Our starting design is an antibody Fv that sits across several helices and loops of the HTH-type transcriptional regulator MgrA from Actinomycetes, using both its heavy chain (HC) and its light chain (LC).

Here is the target: MTAQPATPPLSAAQDNPLSWAVFTLARSHRALAASLLAPLGLFPGQELMLFQLWDCDGRSQKELGDLQKLDHSTVAKSVQRLERAGLVTRSRSSEDGRVTLVHLTHKGRALEQPVRAAWAELEERTAHSLSADQREVFATTAARLLAAIEATPPAPLLLNSVEASE

And here is the starting design: VH: QVQLVQSGAEVKKPGASVKVSCKASGYTFTNYTMHWVRQAPGQRLEWMGWITAKVGFTRYSQKFQDRVTITRDTSTTTAYMELSSLRSEDTAVYYCALLDFGYPYHRTEIWGQGTMVTVSS VL: DIVMTQSPDSLAVSLGERATINCKSSQSLYDIYMLENLLAWYQQKPGQPPNLLIYWASTRASGVPDRFSGSGSGTDFTLTISSLQAEDVAVYYCHQEWEEPFTFGGGTKVEIK

Computed backbone of the complex, before any changes:
């Protein structure tokens, strides 16, 4: 009887170990955040917007979008979900009627401590196997990688390079 | 063993209220959100609302907003759904459920056995 | 509310053959924070609560056989049973988890031909 063929190792992980590590870590980290936020009635990303409002209530919808690098339609939808959840309200600025301001409700304010506790748990469960030095090296290294990526302008979505071959 | 055990079947007249209980055991009650879902005979499942176990916030489907109240008692690890002003179309099986159990590494769901509520004159 | 439309309403398939169920949402279910489509598939047998098969459009839940697979993104999703077994006779529902109210499809009844 011939031996059964082994399942080949994933070549993308072997050939591109850094990119694979970033992708798989990010996916698992987002999933862990989701599990810690679900008992609080939040999807991942909603707490990021709430953090900005806990720091400074009454930010404009545009400012919230700019701080999170979201386009206008995406931030508007995100704020709408928070409003439907009773966590924020929207109003027009008295100084410029085209500006939408976002304010915390009592429910939204009450979530600050539980969410900060959830993020503290996220931090510990993510990094519990690392020493303080290892955590610092990882954070510093990740920040360098992020800075390098953000310094490179994004390519056009449908770039046609045929004309470069003259 | 994780379990959700619901109260027994109920027969109600139109205009009455019903309160279904859901006793949870085998897990840390405050770590999960309790959902309520109903299913009329031969119809699709219909999400009614949820309660966050940790903080006690509720969200209701707009369809039920005026008639539903979801509560929980952390000392008895029991959730409750009360539906008022019952109509014949409220005849359904009512479920409590943990829809995010075992998240994030692998998701499982735990459903109660269902409580049949019959509304008839 | 996000409307979930399933097709077909019922499906008769011979044992061992492929069953394909389609689900369409009235808006995209893609979540930019999770980088996942917030769509689940459920199996329900008579007199039982629903049983989760697939979440995030394509991820099998714990204990679900390999013959069940989900695919699709955005607004168009598919549940496939690659080799139908007798125990797969049930009603199947898609369910969006993108925003409240978390709505379900109308269901697809799968039967043995």
């Amino acid at each position: 009887m011939t031996a059964q063929p082994a399942t080949p190792p994933l070549s993308a992980a072997q050939d591109n170990p850094l990119s694979w590590a970033v992708f798989t870590l990010a996916r698992s980290h987002r999933a862990l955040a989701a599990s810690l936020l679900a008992p609080l009635g939040l999807f991942p990303g909603q707490e990021l917007m709430l953090f900005q409002l806990w720091d400074c209530d009454g930010r404009s919808q545009k400012e919230l979008g700019d701080l999170q690098k979201l386009d206008h339609s995406t931030v508007a939808k995100s704020v709408q979900r928070l409003e439907r959840a009773g966590l924020v309200t929207r109003s027009r600025s008295s100084e410029d009627g085209r500006v939408t301001l976002v304010h915390l409700t009592h429910k939204g304010r009450a979530l600050e401590q539980p969410v900060r506790a959830a993020w503290a748990e996220l931090e510990e469960r993510t990094a519990h196997s690392l020493s303080a030095d290892q955590r610092e090296v990882f954070a510093t290294t990740a920040a360098r990688l992020l800075a390098a990526i953000e310094a490179t302008p994004p390519a056009p979505l449908l770039l046609n390079s045929v004309e470069a071959s003259e | 063993q994780v379990q959700l055990v619901q109260s027994g079947a109920e027969v109600k007249k139109p205009g009455a209220s019903v309160k279904v209980s859901c006793k949870a055991s085998g897990y840390t009650f405050t770590n999960y959100t309790m959902h309520w879902v109903r299913q009329a005979p031969g119809q699709r499942l219909e999400w009614m609302g949820w309660i966050t176990a940790k903080v006690g916030f509720t969200r209701y489907s707009q369809k039920f907003q005026d008639r539903v109240t979801i509560t929980r008692d952390t000392s008895t690890t029991t959730a409750y759904m009360e539906l008022s002003s019952l109509r014949s179309e409220d005849t359904a099986v009512y479920y409590c459920a943990l829809l995010d159990f075992g998240y994030p590494y692998h998701r499982t769901e735990i459903w109660g056995q269902g409580t049949m509520v019959t509304v008839s004159s | 509310d996000i409307v979930m439309t399933q097709s077909p309403d019922s499906l008769a398939v011979s044992l061992g053959e492929r069953a394909t169920i389609n689900c369409k949402s009235s808006q995209s279910l893609y979540d930019i924070y999770m980088l996942e489509n917030l769509l689940a598939w459920y199996q329900q047998k008579p007199g039982q609560p629903p049983n989760l098969l697939i979440y995030w459009a394509s991820t099998r839940a714990s204990g679900v056989p390999d013959r069940f697979s989900g695919s699709g993104s955005g607004t168009d999703f598919t549940l496939t049973i690659s080799s139908l077994q007798a125990e797969d006779v049930a009603v199947y529902y898609c369910h969006q988890e993108w925003e409240e109210p978390f709505t379900f499809g109308g269901g697809t009844k799968v039967e043995i031909k």

Binder residues are labelled HC or LC, the rest are the target's, and numbering is sequential along each chain. The second HC loop lies over Pro39, Leu40 and Leu111. The first LC loop covers Pro44 and Gly45, while the third faces the basic trio Lys77, Arg81 and Arg84. Every structure and outcome we will discuss is computed, with no measurement behind it.

We begin with LC Trp98 to Tyr and LC Glu99 to Met. This change greatly helps predicted binding. The tyrosine lets go of Lys77 but keeps the packing and backbone hydrogen bond with Arg81. The methionine gives up salt bridges to Lys77 and Arg84 and lies along Gln80, Arg81 and Arg84. Covering their hydrocarbon stems may be worth more than pairing exposed charges, though we cannot separate the two mutations. Both enter the parent sequence, our running best.

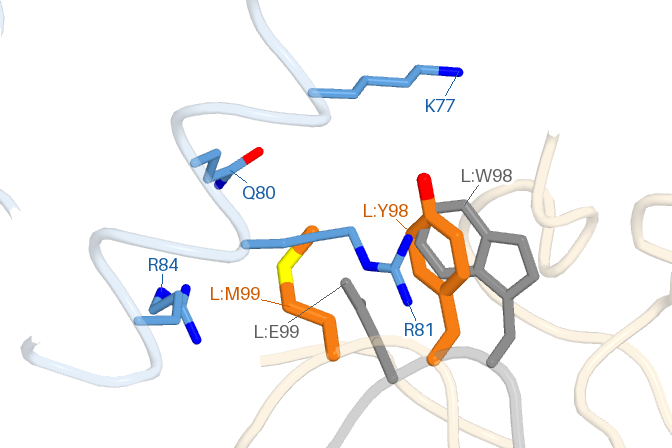
LC Trp98 to Tyr and LC Glu99 to Met, with old side chains gray, new ones orange, and target Lys77, Gln80, Arg81 and Arg84 blue. Only one of the repeated predictions is pictured each time, with dashes for its possible hydrogen bonds; the text goes by what most predictions agree on, which may be fewer bonds.

Against the target, HC Thr52 to Tyr, HC Phe57 to Leu and LC Ile32 to Thr make for an essentially unchanged binder in the prediction. The tyrosine takes over the contacts with Pro39 and Leu40, while the smaller leucine and threonine only graze Leu111 and Thr74, respectively. The pose shifts, and new contacts around Pro39 and Leu40 may offset the lost packing. We keep the parent sequence.

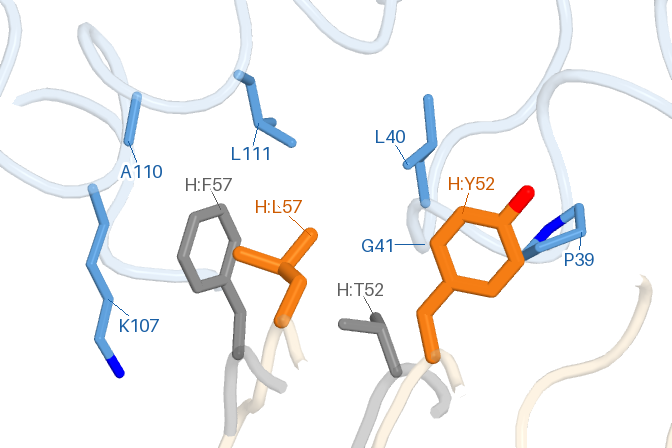
HC Thr52 to Tyr and HC Phe57 to Leu, near Pro39, Leu40, Ala110 and Leu111.

If LC Tyr33 to Arg and LC Phe102 to Val are introduced, the computed verdict is severe impairment. In the parent, the tyrosine rests on Pro44, Gly45 and Leu48 and hydrogen-bonds to Gln68, and the phenylalanine meets Phe43. The variant cannot be placed reliably, so we can only suspect lost aromatic packing or added positive charge near a basic surface. Neither mutation is kept.

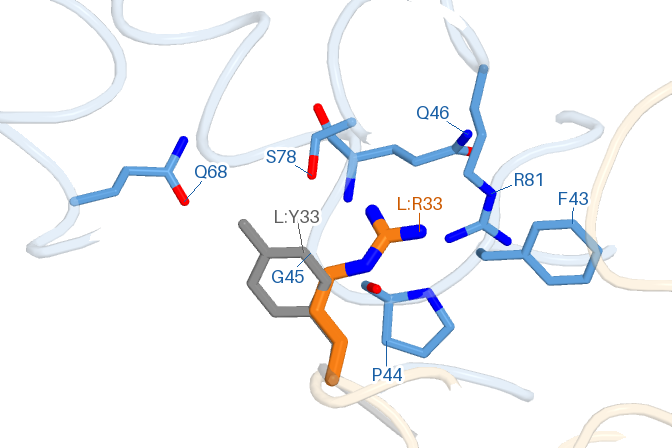
LC Tyr33 to Arg, laid onto the parent's pose near Pro44, Gly45, Gln68 and Arg81.

HC Tyr103 to Val with LC Tyr98 to Val weakens predicted binding. The HC residue trades Ala34 for Ser35. The LC valine keeps the backbone hydrogen bond to Arg81 but no longer packs against it, perhaps because a short, branched side chain cannot cover an arginine as a ring does. The parent sequence stands.

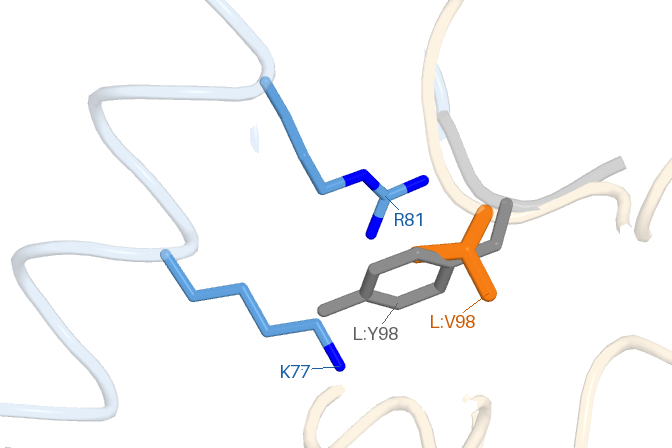
LC Tyr98 to Val, beside Lys77 and Arg81.

Now the binder is altered by HC Ala53 to Gly, LC Tyr98 to Trp and LC Met99 to Glu. Its modelled grip is greatly loosened. The glycine adds a backbone hydrogen bond with Pro39, and the tryptophan still holds Arg81. The glutamate, however, replaces methionine's broad packing with a salt bridge to Arg84, while LC Asp1 loses its own bridge there. Since this undoes our first trial, it supports the value of the tyrosine and methionine pair, and we stay with the parent.

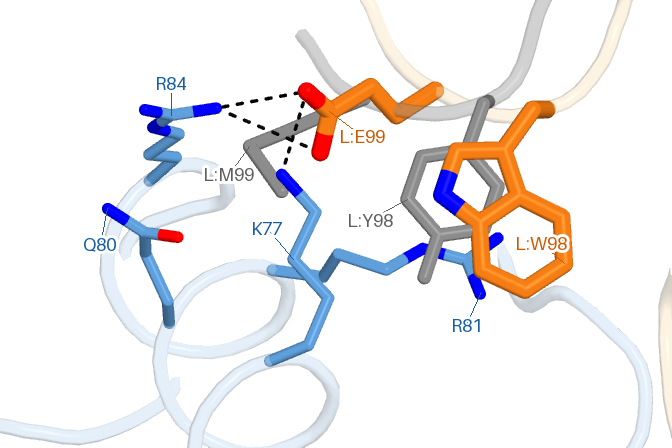
LC Tyr98 to Trp and LC Met99 to Glu, facing Lys77, Gln80, Arg81 and Arg84.

Next come HC Val55 to Ile and HC Thr58 to Ala. The change helps predicted binding. Where valine touches Pro114, the longer isoleucine packs against Leu40, a natural hydrophobic partner. The alanine preserves a hydrogen bond to Lys107, which needs only its backbone. Either mutation could be responsible, and both join the parent sequence.

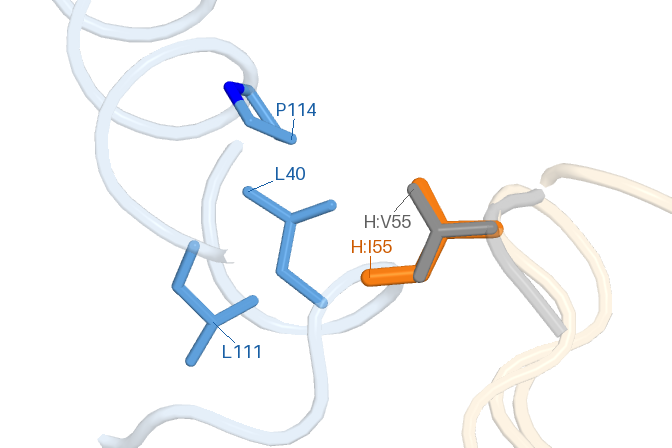
HC Val55 to Ile, among Leu40, Leu111 and Pro114.

HC Thr30 to Val and HC Ile55 to Val make for a binder of about the same predicted strength. HC position 30 only brushes Pro39 either way, and HC position 55 returns from Leu40 to Pro114. That should make us wary of crediting isoleucine alone for the previous gain. The parent sequence is unchanged.

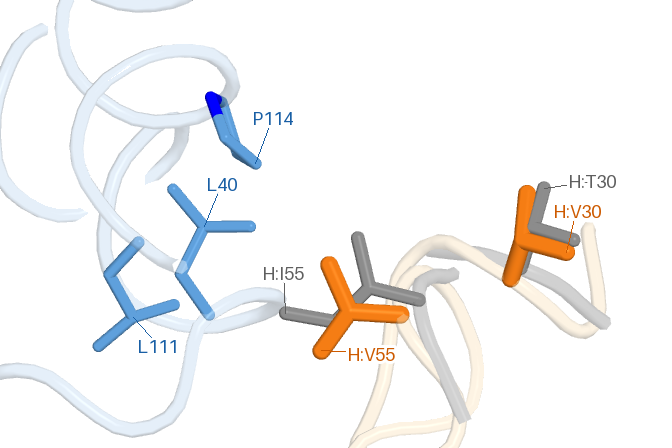
HC Ile55 to Val and HC Thr30 to Val, shown with Leu40, Leu111 and Pro114.

If we introduce HC Phe57 to Met, HC Pro104 to Gln and LC Ile32 to Phe, the computed verdict is improvement. The flexible methionine holds Ala110 and Leu111 and adds Lys107, and the phenylalanine extends from Thr74 to Leu70. The glutamine gives up proline's contacts with Ala31, Ala34 and Ser35. Broader packing at two sites plausibly outweighs that loss, and all three mutations go forward.

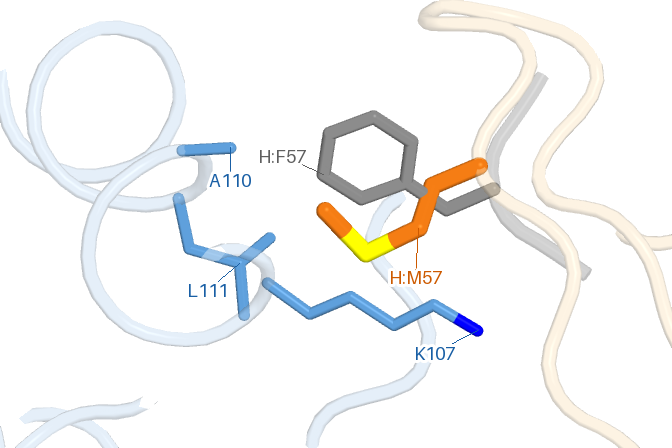
HC Phe57 to Met, against Lys107, Ala110 and Leu111.

HC Glu109 to Asn with LC Tyr33 to Asp has little effect on predicted binding. Neither HC residue steadily touches the target. The aspartate loses Gly45, Leu48 and Gln68, but stays on Pro44 and makes a backbone hydrogen bond to Arg30. So the ring seems dispensable, which points to arginine itself, or the loss of LC Phe102, in our third trial. We retain the parent.

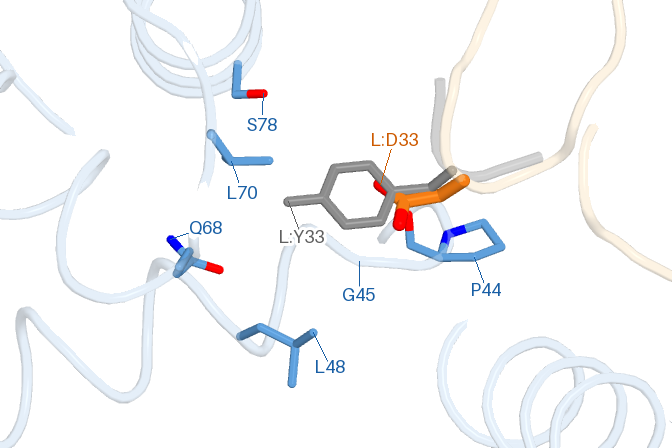
LC Tyr33 to Asp, near Pro44, Gly45, Leu48 and Gln68.

The binder is next altered by HC Thr33 to Pro and HC Glu109 to Asn. Its expected grip stays about as it was. Proline, like threonine, merely skims Ala38, Pro39 and Gly41, and the asparagine finds no lasting partner. Little changes at the interface, and neither mutation is adopted.

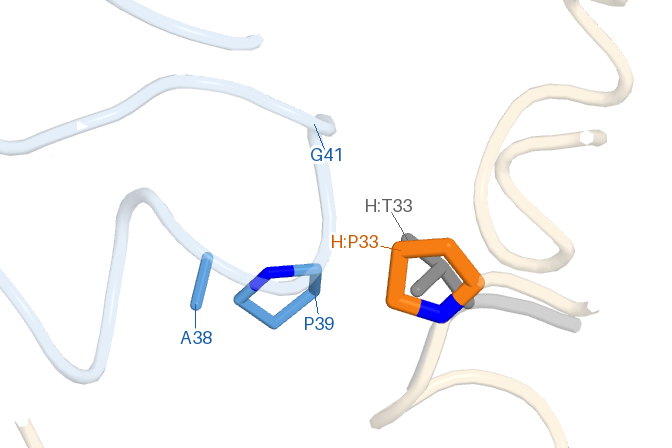
HC Thr33 to Pro, beside Ala38, Pro39 and Gly41.

Now take HC Thr33 to Pro, LC Tyr33 to Asp and LC Glu97 to Tyr. This change is roughly neutral for predicted binding. Here the proline settles onto Ala38 and Pro39, the aspartate makes the same exchange as before, and the new tyrosine hardly reaches Phe43, much like the glutamate it replaces. Gains and losses may cancel, and the parent sequence remains.

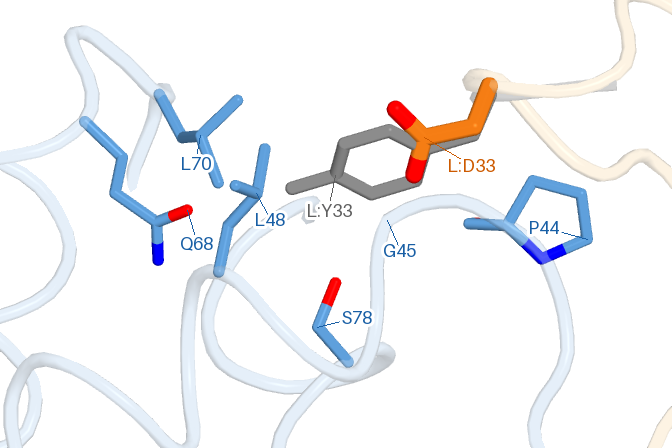
LC Tyr33 to Asp, with Pro44, Gly45, Leu48, Gln68 and Leu70 around it.

Against the target, HC Lys54 to Asn and LC Pro101 to Phe make for a far worse predicted binder. Both positions are marginal: the asparagine, like the lysine, only grazes the Leu40 area, and the phenylalanine loses proline's faint touch on Arg84. Yet the pose shifts, and HC Thr52, HC Ile55 and HC Met57 lose Leu40, Pro114 and Lys107, respectively. The proline may hold its loop in shape, but the local contacts do not settle the cause. We discard both mutations.

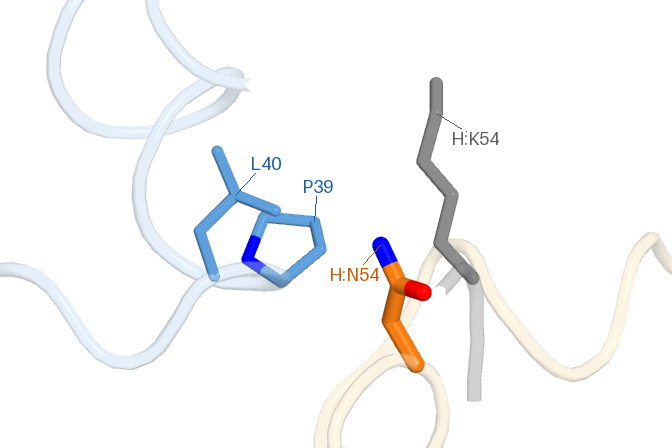
HC Lys54 to Asn, next to Pro39 and Leu40.

If HC Tyr103 to Gly and LC Tyr98 to Phe are introduced, the computed verdict is no real change. The glycine abandons Ala38, while the phenylalanine keeps both interactions with Arg81 and adds packing on Lys77. Recall the valines at these same positions: the comparison suggests that the LC ring matters more than the HC ring. The parent sequence holds.

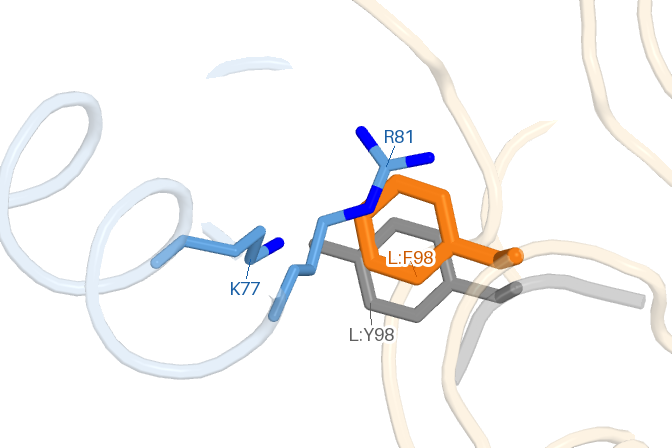
LC Tyr98 to Phe, beside Lys77 and Arg81.

HC Ala58 to Asp with LC Tyr98 to Phe has no appreciable effect on predicted binding. The aspartate keeps the backbone hydrogen bond to Lys107 and adds a salt bridge, and the phenylalanine again covers Lys77 and Arg81. The new charge pair may barely repay the cost of shedding water. Neither mutation is carried forward.

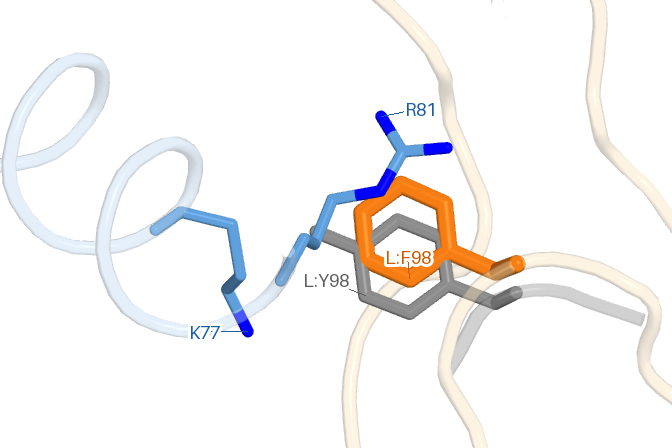
LC Tyr98 to Phe, shown with Lys77 and Arg81.

The best design overall therefore comes from the eighth trial, carrying HC Ile55, Met57, Ala58 and Gln104, and LC Phe32, Tyr98 and Met99. It is predicted to bind far better than the start, with a confidently modelled interface.

Here is its sequence: VH: QVQLVQSGAEVKKPGASVKVSCKASGYTFTNYTMHWVRQAPGQRLEWMGWITAKIGMARYSQKFQDRVTITRDTSTTTAYMELSSLRSEDTAVYYCALLDFGYQYHRTEIWGQGTMVTVSS VL: DIVMTQSPDSLAVSLGERATINCKSSQSLYDFYMLENLLAWYQQKPGQPPNLLIYWASTRASGVPDRFSGSGSGTDFTLTISSLQAEDVAVYYCHQEYMEPFTFGGGTKVEIK

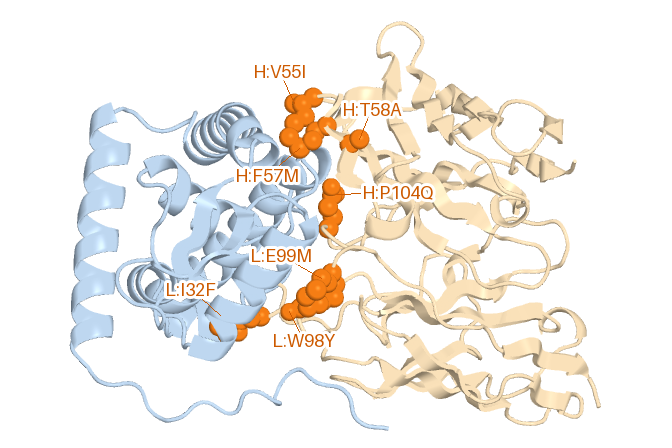
The final complex, with the target pale blue, the binder pale orange, and side chains that differ from the start as orange spheres.

So what does this target want? Along Gln80, Arg81 and Arg84, the predictions favor an aromatic ring at LC 98 paired with methionine at LC 99, with LC Asp1 and LC Asp31 supplying the salt bridges. Around Leu40 and Leu111, they favor hydrophobic side chains at HC 55 and HC 57, plus a backbone hydrogen bond from HC 58 to Lys107. The favored design also sets LC Phe32 on Leu70 and Thr74, and LC Phe102 on Phe43.

The predictions argue against tryptophan with glutamate at LC 98 and 99, valine at LC 98 or LC 102, arginine at LC 33, and phenylalanine in place of LC Pro101, though each is tested only alongside other mutations. Above all, they favor packing along this target's basic side chains over simply answering each positive charge with an acid.